The target was a putative quinol monooxygenase from Oxalobacteraceae, or possibly one domain of it. The site ran from a helical stretch onto a neighbouring strand, mixing hydrophobic side chains with polar and charged ones.

Target sequence: MQELIVIATLSAKPGHEAVIKAAVERIVPPTRAEDGCTRYDPHIDLEHPGRYVIVEAWRDAEAHQRHLATPHFLELVKTIDGLADIQILKLNQLL

Starting minibinder, 85 residues: SLLFFRLRQFLLENLIELARNSLASGHPEIAIDAFERYGDIFSPEELLRAIEEIKRELEERGVPITEPVQEVLDRFYEFVEEKEQ

All structures and binding effects described here were computed, not measured. The binder met the target mainly through its first two helices. Each trial modified the working design, meaning the best one so far, and was compared with it.

## Trial 1: position 10

Within the binder, changing phenylalanine 10 to tyrosine decreased predicted affinity. Both rings, on the first helix, packed against the target's Leu68, Ile88 and Lys90, and tyrosine added a hydrogen bond to Lys90. The contacts did not explain the loss, and phenylalanine stayed.

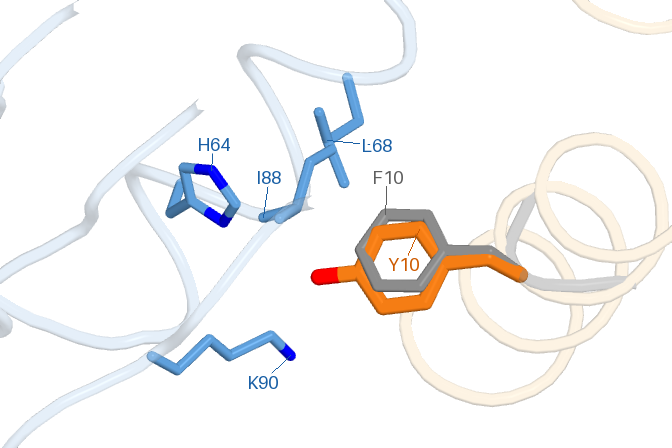
Phenylalanine 10 to tyrosine near His64, Leu68, Ile88 and Lys90, with the old side chain gray, the new one orange and target residues blue. In every panel, a dashed line is a polar contact in that particular model; the discussion ignores those that don't recur across predictions.

## Trial 2: positions 37 and 41

The variant with arginine 37 to threonine and isoleucine 41 to tryptophan brought no clear predicted gain or loss. On the second helix, threonine kept arginine's contact with the target's Pro71 and added Thr70, while tryptophan reached beyond Leu74 to Val77 and Lys78. The binder's Phe10, however, lost the target's Ile88, perhaps offsetting this. Neither substitution was kept.

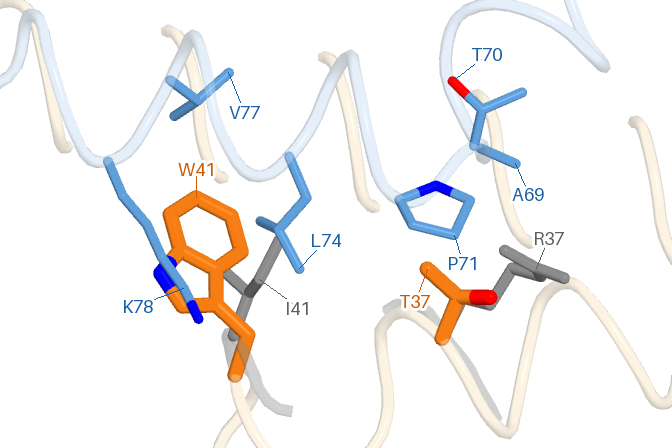
Arginine 37 to threonine and isoleucine 41 to tryptophan, near the target's Thr70, Pro71, Leu74, Val77 and Lys78.

## Trial 3: positions 3 and 4

With leucine 3 to lysine and phenylalanine 4 to isoleucine, the binder was expected to bind less readily. Position 3, in the opening loop, made no lasting contact in either form. Position 4, on the first helix, traded the target's Ala84 for Ile86. Losing the broad ring may have mattered, but the pair was tested and discarded together.

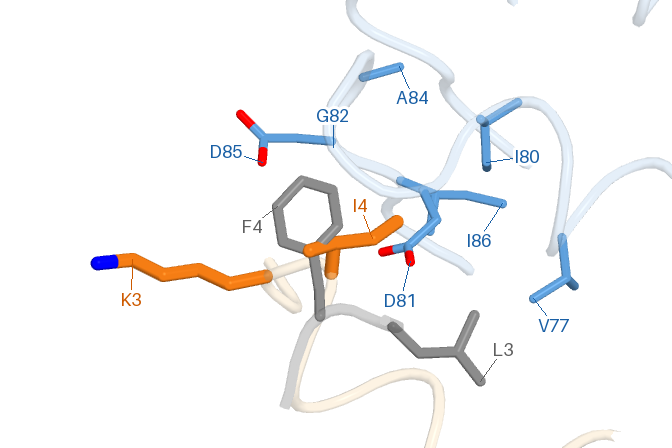
Leucine 3 to lysine and phenylalanine 4 to isoleucine, near the target's Ala84, Asp85 and Ile86.

## Trial 4: positions 7 and 21

Changing leucine 7 to isoleucine and asparagine 21 to glutamine resulted in a predicted loss of binding. Both lay on the first helix, where position 7 still packed against the target's Ile86 and position 21 still only grazed Gln65. Isoleucine branches close to the backbone and may have suited the helix less, though the contacts showed no cause. Both were dropped.

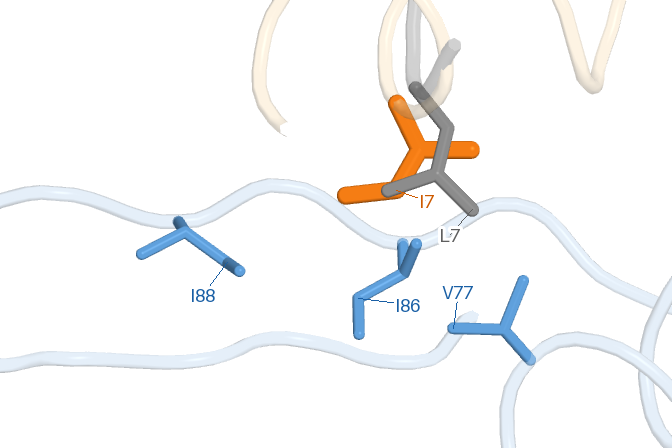
Leucine 7 to isoleucine, near the target's Val77, Ile86 and Ile88.

## Trial 5: positions 14 and 38

Upon changing asparagine 14 to arginine and tyrosine 38 to phenylalanine, the modelled complex formed far less readily. Asn14, on the first helix, had hydrogen-bonded to the backbone of the target's Gln65 and packed against Gln65 and Leu68. Tyr38, on the second, had bonded to the Leu68 backbone. Arginine is much longer than asparagine and phenylalanine lacks the hydroxyl, so both bonds were plausibly disrupted. The variant could not be placed reliably and was set aside.

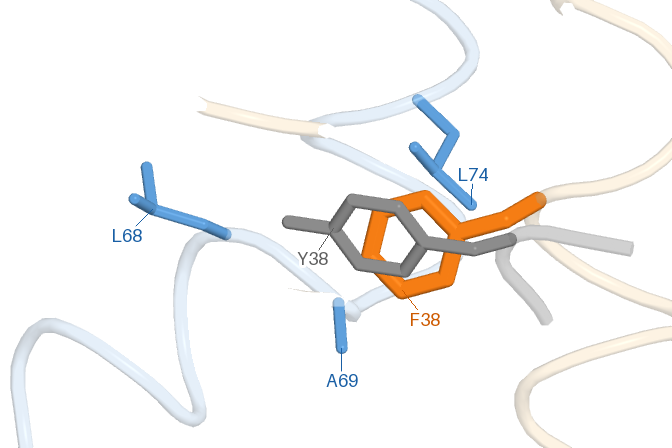
Tyrosine 38 to phenylalanine, near the target's Leu68, Ala69 and Leu74.

## Trial 6: position 84

For glutamate 84 to alanine, predicted affinity went up. This binder position, on the fourth helix, had no persistent target contact before or after, so any benefit was presumably indirect, perhaps through charge or helix stability. The substitution entered the working design.

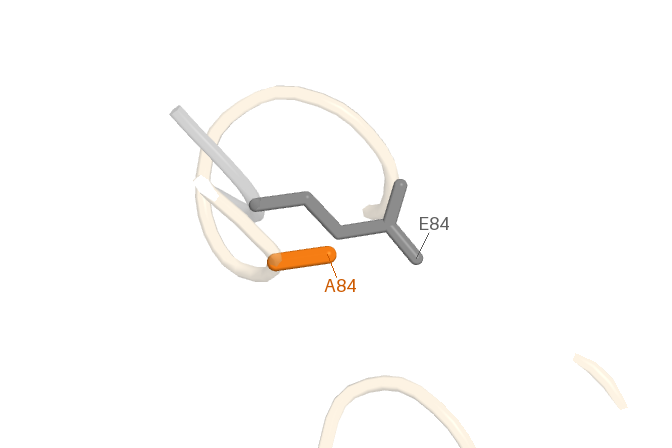
Glutamate 84 to alanine, with no target residue close enough to draw.

## Trial 7: positions 11 and 14

Changing leucine 11 to isoleucine and asparagine 14 to arginine sharply decreased predicted affinity. Leu11, on the first helix, had nestled against the target's hydrophobic Leu68, Phe73 and Val77, while Asn14 held the Gln65 backbone. No dependable binding arrangement emerged, and both were rejected. Arg14 recurring in a large loss cast suspicion on it without clearing Ile11.

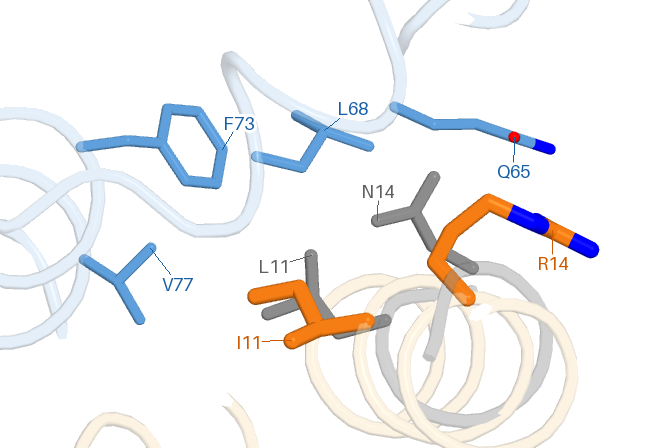
Leucine 11 to isoleucine and asparagine 14 to arginine, near the target's Gln65, Leu68, Phe73 and Val77.

## Trial 8: positions 21 and 37

The variant with asparagine 21 to aspartate and arginine 37 to phenylalanine was predicted to bind far worse and was dropped. Asn21 had only brushed the target's Gln65, but in the working design Arg37 hydrogen-bonded to the Ala69 backbone and rested on Pro71. A phenylalanine side chain cannot make that bond, a possible cause, although the variant's position on the target was too uncertain to check.

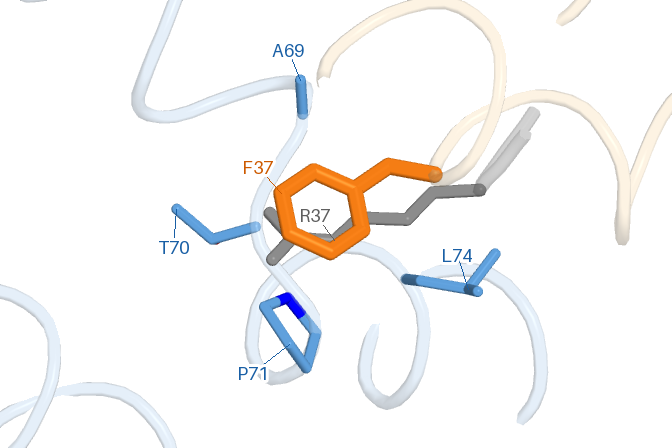
Arginine 37 to phenylalanine, near the target's Ala69, Thr70, Pro71 and Leu74.

## Trial 9: positions 10 and 18

With phenylalanine 10 to lysine and leucine 18 to valine, the binder was expected to bind much less readily. Phe10 had covered the target's Leu68, Ile88 and Lys90, and Leu18, further along the first helix, had lain against Gln65 and Arg66. Lysine would bring like charge near Lys90, and valine has less reach, so either could have hurt. The pair gave no trustworthy complex and was discarded.

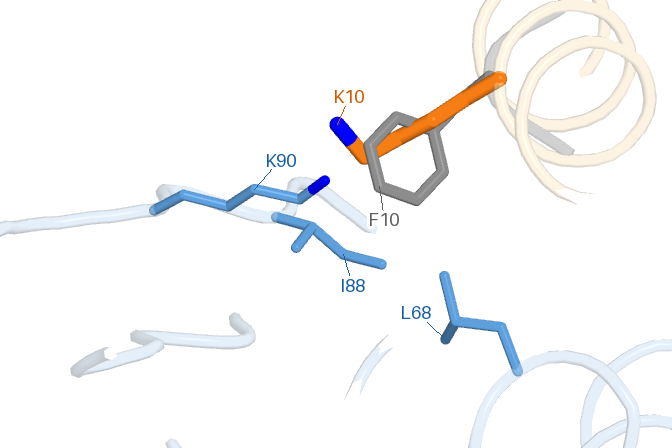
Phenylalanine 10 to lysine, near the target's Leu68, Ile88 and Lys90.

## Trial 10: positions 10 and 37

Changing phenylalanine 10 to tyrosine and arginine 37 to asparagine resulted in a predicted improvement, and both were kept. Tyr10 packed on the target's Leu68 and Ile88 but lost Lys90. Asn37 preserved the Ala69 backbone bond and Pro71 contact with a shorter, neutral side chain. Tyrosine alone had fared worse in trial 1, which hinted at asparagine as the source, but the working design had since changed and neither could be credited separately.

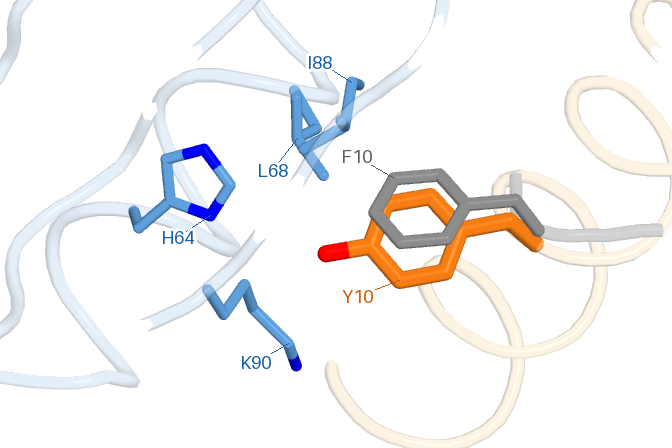
Phenylalanine 10 to tyrosine, near the target's His64, Leu68, Ile88 and Lys90.

## Trial 11: positions 14 and 38

Upon changing asparagine 14 to phenylalanine and tyrosine 38 to valine, the modelled complex formed far less readily, with no reliable placement. Neither new side chain could reproduce the hydrogen bonds to the target's backbone at Gln65 and Leu68. Valine was probably also too short to replace the ring against Ala69 and Leu74. Neither went forward.

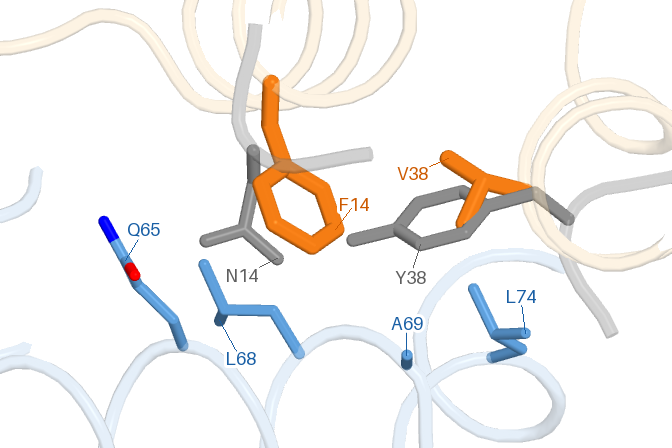
Asparagine 14 to phenylalanine and tyrosine 38 to valine, near the target's Gln65, Leu68, Ala69 and Leu74.

## Trial 12: positions 4 and 37

For phenylalanine 4 to tyrosine with asparagine 37 to lysine, predicted affinity fell steeply. Phe4 had no stable target contact at this stage, whereas Asn37 engaged the target's Ala69 backbone and Pro71. Lysine may have held that bond poorly, though length and charge alone were no explanation, since arginine had managed it. The binding geometry was unresolved, and both were dropped.

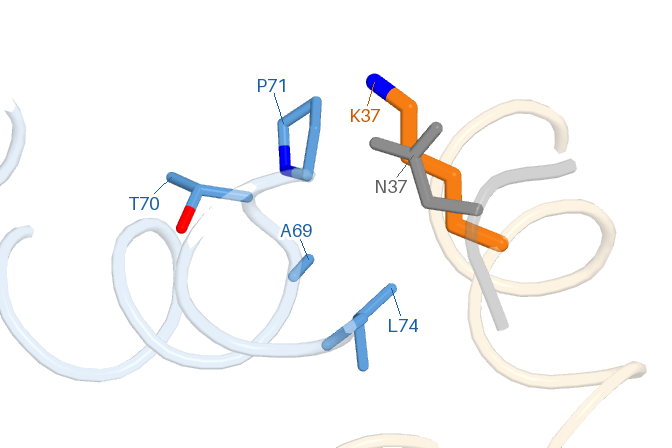
Asparagine 37 to lysine, near the target's Ala69, Thr70, Pro71 and Leu74.

## Trial 13: positions 3 and 41

Changing leucine 3 to serine and isoleucine 41 to valine increased predicted affinity, and both were carried forward. Position 3 exchanged packing on the target's Gln87 for a hydrogen bond to Asp85. Valine, though smaller, added Leu74 to the existing Lys78 contact. The binder's Phe4 also gained the target's Val77, while its Tyr38 lost the Leu68 backbone bond, suggesting that the binder had settled differently.

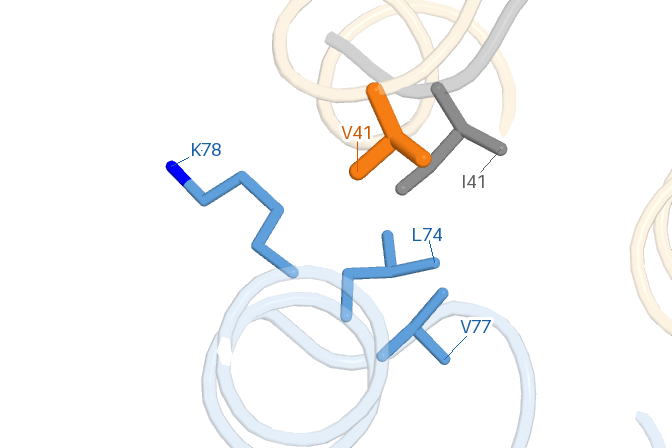
Isoleucine 41 to valine, near the target's Leu74, Val77 and Lys78.

## Trial 14: position 14

The asparagine 14 to histidine variant was predicted to bind far worse and was discarded, having found no convincing position on the target. This time the substitution stood alone. Histidine can form hydrogen bonds, but its ring probably could not match the compact amide's fit against the target's Gln65 backbone and Leu68. That reading also suited the bulkier arginine and phenylalanine.

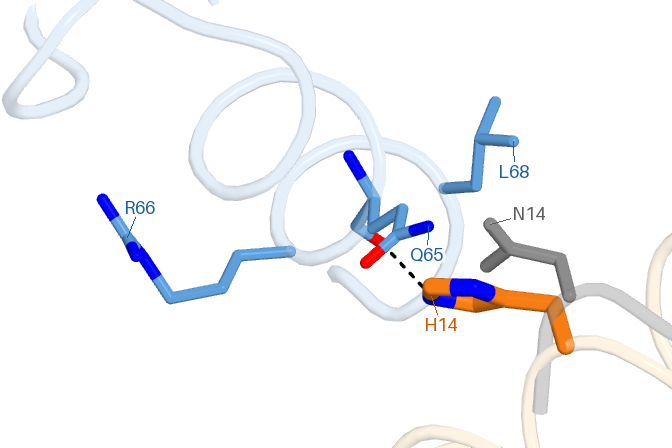
Asparagine 14 to histidine, near the target's Gln65, Arg66 and Leu68.

## Trial 15: position 37

With asparagine 37 to threonine, the binder was expected to bind less readily, so asparagine stayed. Threonine kept the target's Pro71 but lost the Ala69 backbone bond, perhaps for lack of reach. The binder's Val41 also lost the target's Lys78, and although its Tyr38 regained the bond and packing with the target's Leu68, that evidently did not compensate.

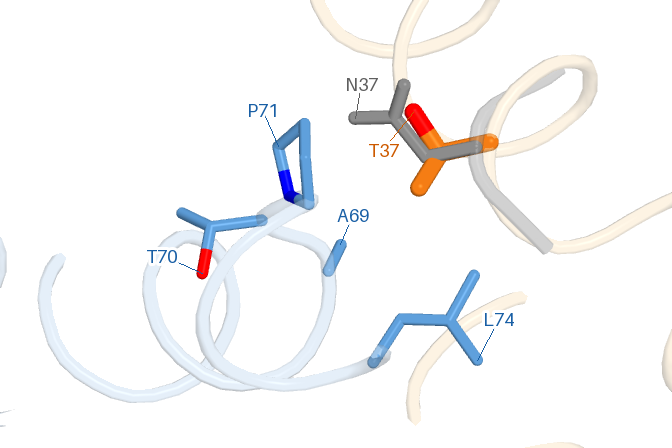
Asparagine 37 to threonine, near the target's Ala69, Thr70, Pro71 and Leu74.

## Trial 16: positions 27 and 33

Changing histidine 27 to arginine and aspartate 33 to glutamate resulted in a predicted improvement, and both were kept. Neither original residue had steadily touched the target. Arg27, in the loop between the first two helices, formed a salt bridge with the target's Glu62, while Glu33, on the second helix, just reached Arg66. The binder's Leu18 also gained packing against the target's Glu62. Pairing opposite charges plausibly helped, though the substitutions were not separated.

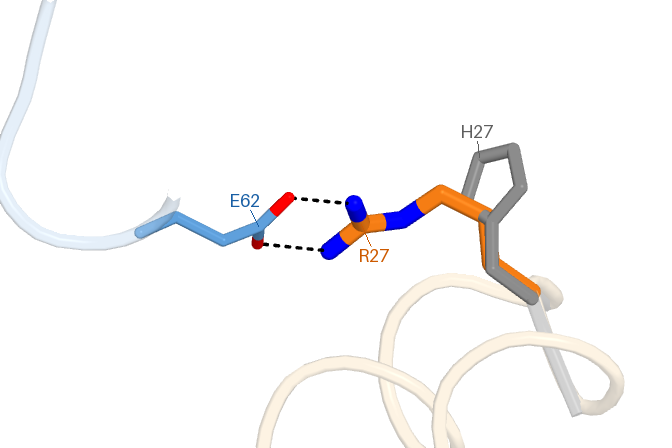
Histidine 27 to arginine, near the target's Glu62.

## What the predictions favored

The design from trial 16 was the best overall, with a confidently modelled interface and far better predicted binding than the start. It carried Ser3, Tyr10, Arg27, Glu33, Asn37, Val41 and Ala84. In its final model, Tyr10 hydrogen-bonded to the target's Lys90, while the Ser3 bond seen earlier was absent.

Final sequence: SLSFFRLRQYLLENLIELARNSLASGRPEIAIEAFENYGDVFSPEELLRAIEEIKRELEERGVPITEPVQEVLDRFYEFVEEKAQ

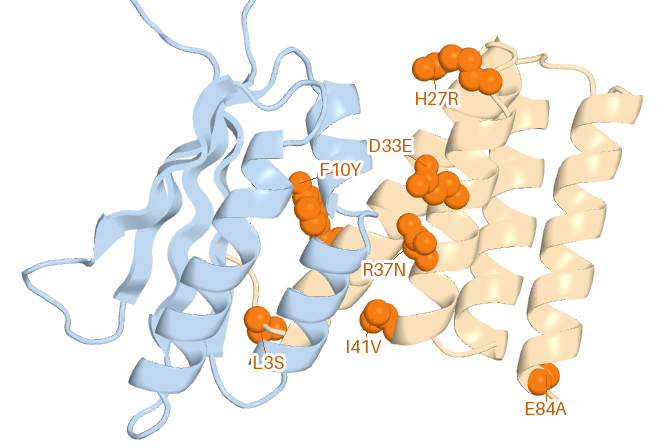
The whole final complex, with the target pale blue, the binder pale orange and side chains that differ from the start as orange spheres.

The predictions favored a hydrophobic first-helix face, with binder Phe4, Leu7, an aromatic ring at 10 and Leu11 covering the target's Leu68, Phe73, Val77, Ile86 and Ile88. Beside it, they favored binder asparagines at 14 and 37, bonding to the target's backbone at Gln65 and Ala69. Binder Tyr38 and a small hydrophobic residue at 41 covered the target's Leu74, while binder Glu17, Leu18 and Ile30 met its Gln65 and Arg66. A positive side chain at binder position 27 complemented the target's Glu62.

The clearest changes to avoid were histidine at binder position 14, probably along with other bulky residues, and threonine in place of Asn37. Paired trials also cautioned, less conclusively, against lysine at 10, phenylalanine or lysine at 37, replacing Tyr38, and swapping the leucines at 7, 11 and 18 for isoleucine or valine.